Reading a minibinder interface on an archaeal DUF59 protein

The surface this binder covers, on an archaeal DUF59 domain-containing protein, is formed by helices and loops that display prolines, leucines and aromatic rings among charged side chains. The binder is a 73-residue miniprotein that meets it with a sheet and a helix. All structures and binding effects here are computed predictions, with no experimental measurement behind them.

Target sequence: MSARQRALQQRLAKRLRAWQDPHGGAPFVERVEQIDLGEEGQCRLTVRPSRPHCPCCLYDLEALRDALLSIRGVQSVELRVTGVPEPALWERALNPTA

Starting binder: SNEWLLTFRNKKTGTVLTARFRGNRAEVVKRDPSGRVTIFTGTMKESPEAAARELKRLVEKKGKSENIRLERL

Folding the sequences together gives this model.
């Protein structure tokens, strides 16, 4: 991992630690399972929603994606979703098509 | 166990979200100004009214939306 990617990862982690879960309980950052960074600032974030069927979680994750896109050095954000019956349904709703 | 509708628009993008809650189901339709439509469906534990009000509260808290309207159908 380059120094540039390391600095970007630290900025992402800071934002994620500050992100407030919409339903309370454990901090949102504990449900971030993986962060993958490309050389040009492509970010893939793997997350587990606190409620597997909730429109509030969907809306919150959409807002999170927009917030991550605002971070210096981020070129794109793809959200991957785990811990739900139909991850593809969430990912289609959260990520733009090409 | 009534049917509830929550509609709001993103201030920056103009994307309109319409969330419909009936029985134990929720349907969210996102409609972009470009005409792109995306649909999300889910199963809820809350009543339709409680689920709609919970989402409305979150939308208001984030402050990025306008034209927020909650209706019972």
């Amino acid at each position: 991992m380059s120094a540039r990617q390391r600095a970007l990862q630290q900025r992402l982690a800071k934002r994620l630690r500050a992100w407030q879960d919409p339903h309370g309980g454990a901090p949102f950052v504990e449900r971030v399972e993986q962060i993958d960074l490309g050389e040009e600032g492509q970010c893939r974030l793997t997350v587990r929603p606190s409620r597997p069927h909730c429109p509030c979680c969907l809306y919150d994750l959409e807002a999170l994606r927009d917030a991550l896109l605002s971070i210096r050095g981020v070129q794109s954000v793809e959200l991957r979703v785990t811990g739900v019956p139909e991850p593809a349904l969430w990912e289609r709703a959260l990520n733009p098509t090409a | 166990s009534n049917e509830w509708l929550l509609t709001f628009r993103n201030k920056k993008t103009g994307t309109v979200l319409t969330a419909r809650f009936r029985g134990n189901r929720a349907e969210v339709v996102k409609r972009d100004p470009s005409g792109r439509v995306t649909i999300f469906t889910g199963t809820m534990k809350e009543s339709p009214e409680a689920a709609a009000r919970e989402l409305k509260r979150l939308v208001e808290k984030k402050g990025k939306s306008e034209n927020i309207r909650l209706e019972r159908l």

Each variant makes one mutation in the binder and is compared with the reference, the best design so far.

What happens with tyrosine in place of Val59? The variant comes out far behind in the prediction. Valine, on the binder's helix, rests against the target's Tyr59. The variant has no reliable bound model, so crowding by the larger ring is only an inference.

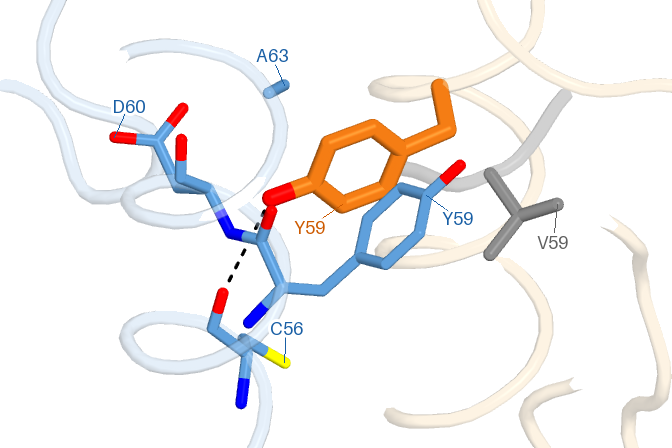
Tyrosine (orange) in place of Val59 (gray), with target Cys56, Tyr59, Asp60 and Ala63 in blue. Throughout, dashed lines are the polar contacts of just the one model drawn; the text follows the consensus of the predictions, so the two can differ.

How does alanine in place of Phe40 fare? By the score, it is far inferior. From the fourth strand, phenylalanine touches target Pro55, Leu58, Leu89 and Trp90. With alanine the binder cannot be placed with confidence, probably because a methyl group leaves this hydrophobic patch uncovered.

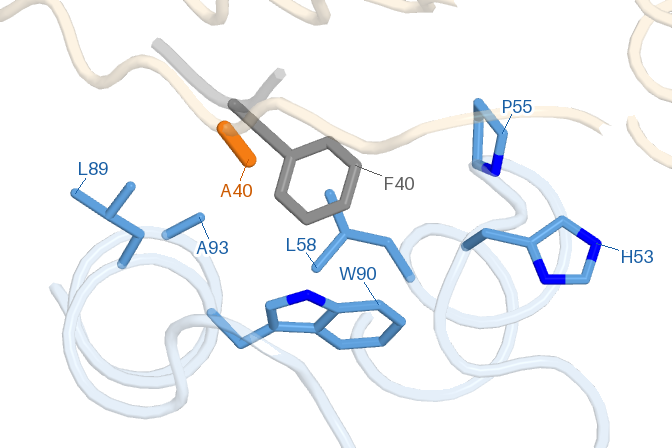
Alanine in place of Phe40, with target Pro55, Leu58, Leu89 and Trp90.

What about phenylalanine in place of Asp32? This variant comes out ahead in the prediction and becomes the reference. The third-strand aspartate has no lasting target contact, whereas the ring lies against target Pro96, a commonly favorable pairing. Binder Val28 also gains contact with target Leu58, and binder Arg36 hydrogen-bonds to that proline's backbone.

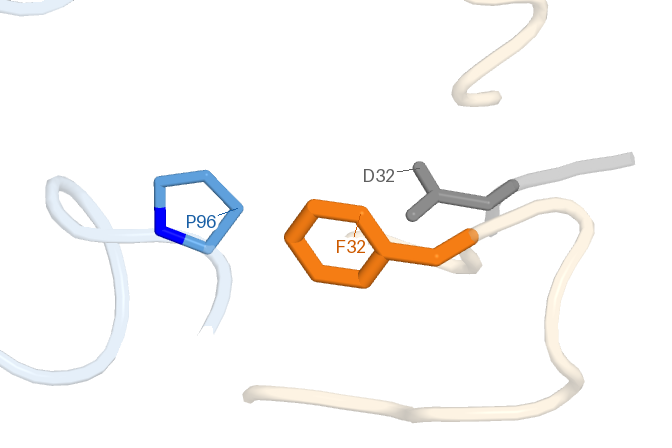
Phenylalanine in place of Asp32, beside target Pro96.

What does tryptophan in place of Ala26 do? It is much inferior by the score. Like alanine, it touches target Pro55 from the third strand, and it adds a hydrogen bond to the backbone of target His53. However, binder Val28 loses target Pro55 and Leu58, while binder Phe40 trades target His53 for Ala93. The bulky indole seems to displace its neighbors.

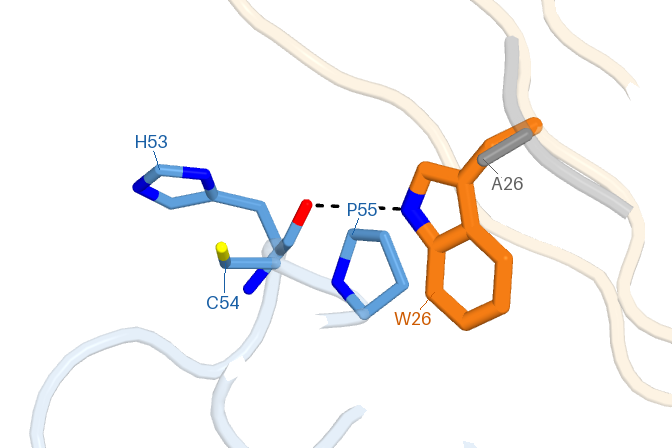
Tryptophan in place of Ala26, with target His53, Cys54 and Pro55.

And tryptophan in place of Ser65? The prediction puts it far behind. The loop serine hydrogen-bonds to target Tyr59, and with tryptophan no dependable complex emerges. The lost hydroxyl, the added bulk or both could be responsible.

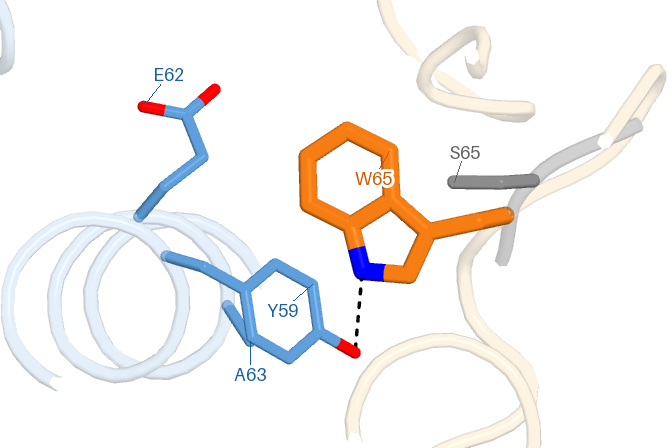
Tryptophan in place of Ser65, with target Tyr59, Glu62 and Ala63.

How does leucine in place of Phe40 compare? It comes out far behind in the prediction. In this reference, phenylalanine reaches target His53, Cys54, Leu58, Leu89 and Trp90. Leucine keeps the leucines and tryptophan but misses the histidine and cysteine, suggesting that shape and reach matter alongside hydrophobicity.

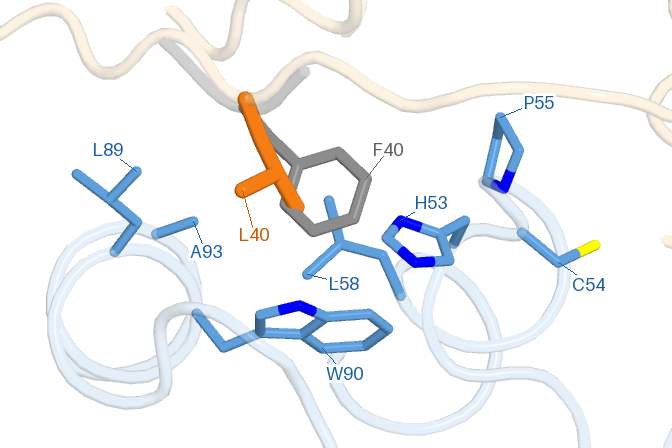
Leucine in place of Phe40, with target His53, Cys54, Leu58, Leu89 and Trp90.

What follows from methionine in place of Lys62? The result is far inferior by the score. Both side chains lie along target Tyr59, Asp60 and Ala63 from the binder's helix, but only lysine forms a salt bridge with the aspartate, a likely reason for the gap. Binder Thr38 and Phe40 also lose contacts, although binder Lys45 picks up target His53.

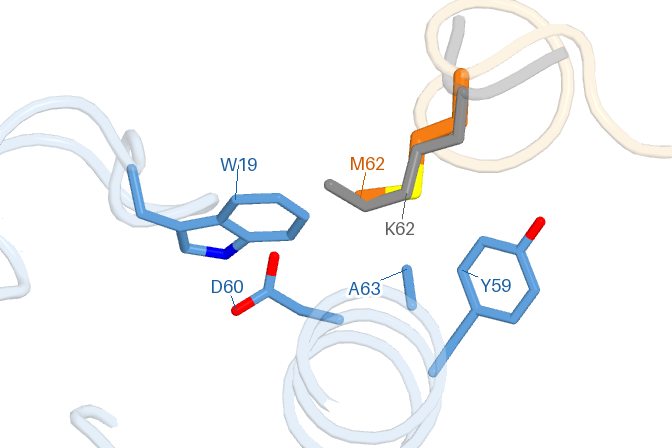
Methionine in place of Lys62, with target Tyr59, Asp60 and Ala63.

Where does methionine in place of Val28 land? It lands far behind in the prediction. Either residue touches target Pro55 and Leu58 from the third strand. With methionine, though, binder Thr38 loses target Ala93 and binder Phe40 loses target Cys54, so the longer chain may unsettle the adjacent strand.

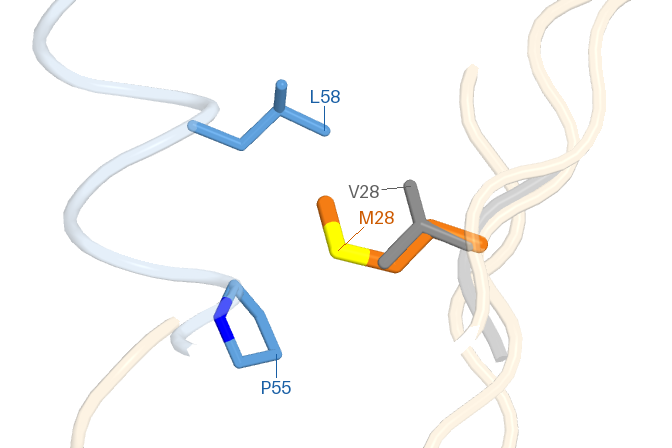
Methionine in place of Val28, with target Pro55 and Leu58.

What comes of tyrosine in place of Phe21? By the score, the variant is greatly inferior. This second-strand phenylalanine only grazes target Pro55, and the variant's placement on the target is uncertain. So slight a contact does not explain the drop; perhaps the hydroxyl is hard to bury.

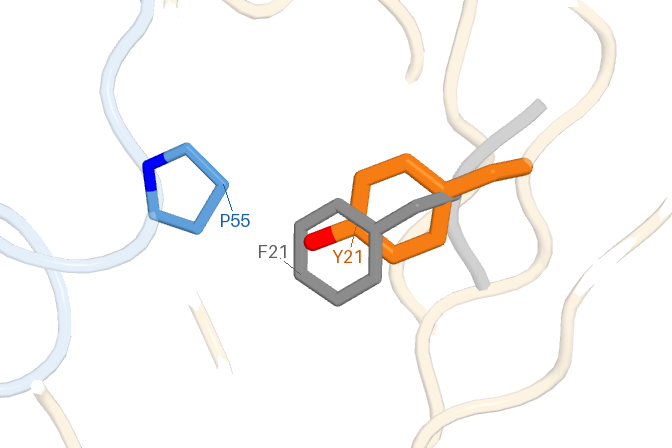
Tyrosine in place of Phe21, overlaid on the earlier design's pose, with target Pro55.

How about phenylalanine in place of Ile39? It comes out behind in the prediction. Both residues merely brush target Leu89 from the fourth strand. Binder Phe40 gains target Pro55 while binder Val28 loses target Leu58, an exchange that leaves the cause unclear.

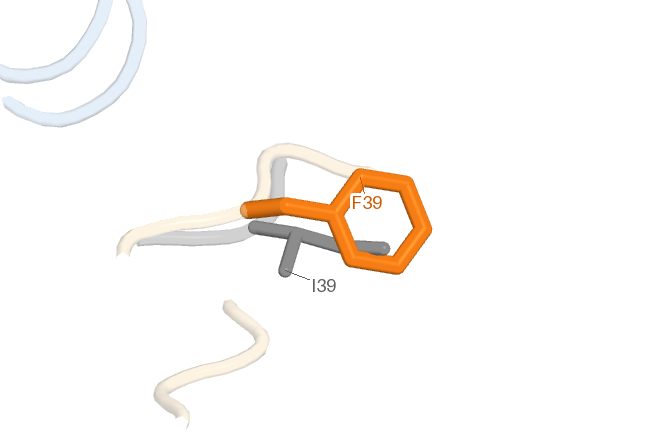
Phenylalanine in place of Ile39, with no target residue near enough to draw.

What is the effect of glycine in place of Lys30? The variant is far inferior by the score. This third-strand lysine forms a salt bridge with target Glu62 and both touches target Ala93 and hydrogen-bonds to its backbone. Glycine gives no trustworthy bound structure, plausibly because it removes these interactions and loosens the strand.

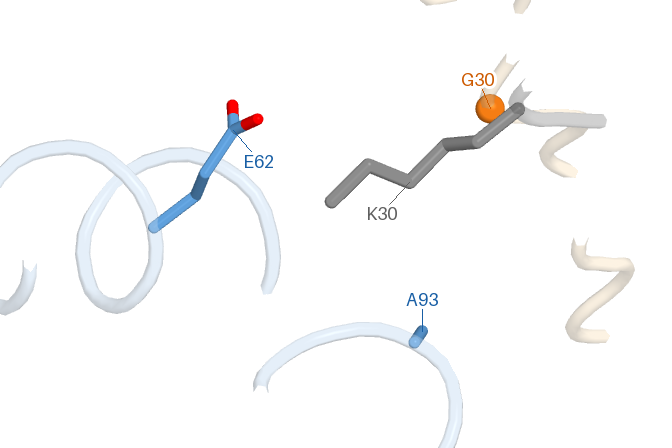
Glycine in place of Lys30, with target Glu62 and Ala93.

What happens with tyrosine in place of Phe40? It is inferior by the score. The ring keeps target Leu58 and Trp90 and gains a hydrogen bond to the backbone of target His53, but gives up packing against target His53, Cys54 and Leu89. Binder Glu54 gains a hydrogen bond to target His23, and binder Val28 loses target Leu58. The new bonds apparently do not repay the lost packing.

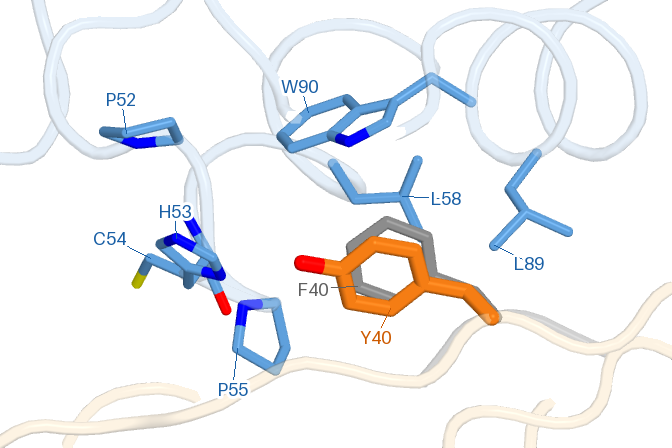
Tyrosine in place of Phe40, with target His53, Cys54, Leu58, Leu89 and Trp90.

How does alanine in place of Gly42 fare? Superior by the score, it joins Phe32 in the reference. Glycine scarcely reaches target His53 from the fourth strand, while alanine's methyl group sits against it. That contact, and perhaps a stiffer strand, seems to outweigh binder Val28 losing target Leu58 and binder Phe40 losing target His53 and Cys54.

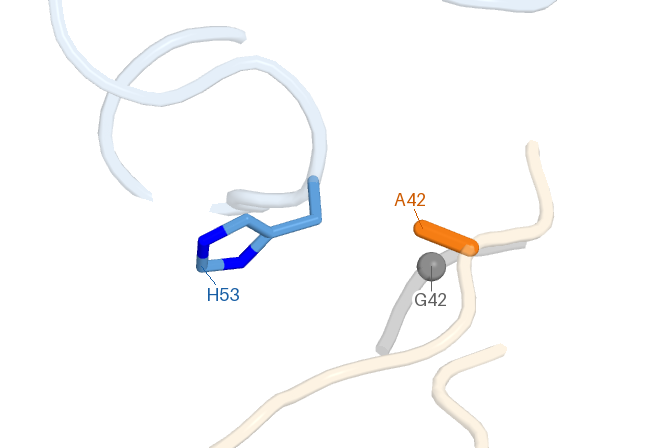
Alanine in place of Gly42, beside target His53.

With binder Ala42 present, what does tyrosine in place of Phe40 do? It comes out far behind in the prediction. Tyrosine retains phenylalanine's contacts with target Leu58, Leu89 and Trp90 and hydrogen-bonds to the tryptophan. Yet binder Val28 loses target Pro55 and binder Ala42 loses target His53, as though accommodating the hydroxyl shifts the sheet.

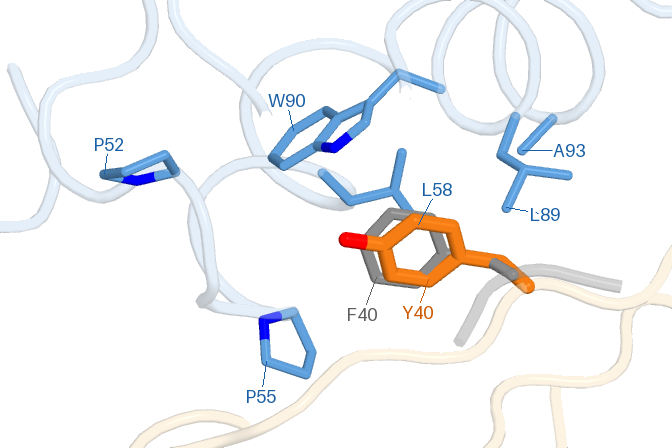
Tyrosine in place of Phe40, with target Pro55, Leu58, Leu89 and Trp90.

What about leucine in place of Lys64? The variant comes out ahead in the prediction and is the new reference. The loop lysine only skims target Tyr59, and leucine skims both that ring and target Ala63. Binder Met44 gains target Pro55, while binder Arg36 loses its bond to target Pro96 and binder Leu55 loses target Tyr59. These contacts do not clearly account for the improvement.

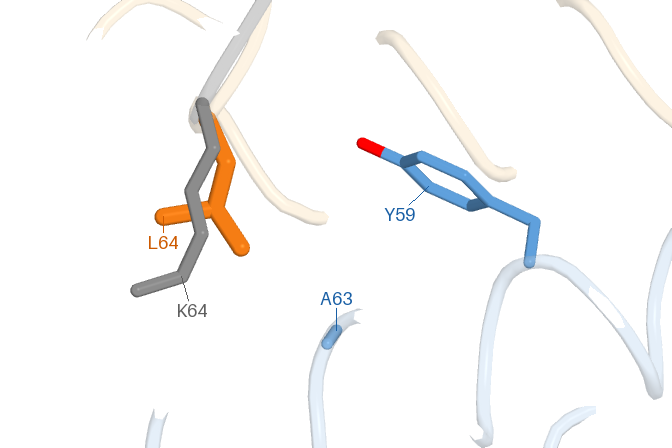
Leucine in place of Lys64, with target Tyr59 and Ala63.

With binder Leu64 also present, how does tyrosine in place of Phe40 compare? By the score, it is far inferior. The ring holds target Leu58, Leu89 and Trp90 but loses target Cys54. Binder Leu55 regains target Tyr59, but binder Thr38 loses target Ala93 and binder Thr43 loses its backbone hydrogen bond to target His53. Again the hydroxyl appears to disturb the surrounding fit.

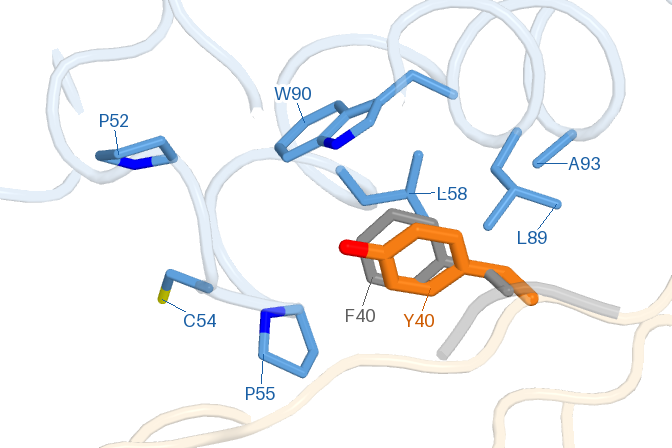
Tyrosine in place of Phe40, with target Cys54, Leu58, Leu89 and Trp90.

The best design overall carries Phe32, Ala42 and Leu64. It comes out far ahead of the starting binder in the prediction, with a confidently modelled interface.

Final binder: SNEWLLTFRNKKTGTVLTARFRGNRAEVVKRFPSGRVTIFTATMKESPEAAARELKRLVEKKGLSENIRLERL

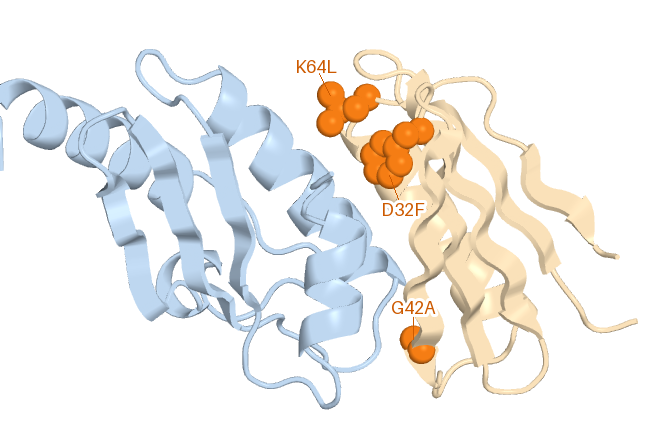
The final complex, with the target pale blue, the binder pale orange and side chains that differ from the start as orange spheres.

Against this target, the predictions favor a sheet that presents phenylalanine at binder position 40 to target Leu58, Leu89 and Trp90, with compact residues at binder positions 26 and 28 near target Pro55. They also favor a ring at position 32 for target Pro96, alanine at 42 for target His53 and, for less clear reasons, leucine at 64. Binder lysines 30 and 62 complement target Glu62 and Asp60, respectively, while binder Val59 and Ser65 suit target Tyr59. Binder Glu46 and Glu54 pair with target Arg51, though no variant tests them.

The predictions disfavor removing either lysine, shrinking binder Phe40, adding a hydroxyl to binder Phe21 or Phe40, and adding bulk at binder positions 26, 28, 39, 59 or 65. Here, a new hydrogen bond that costs neighboring packing is not expected to improve binding.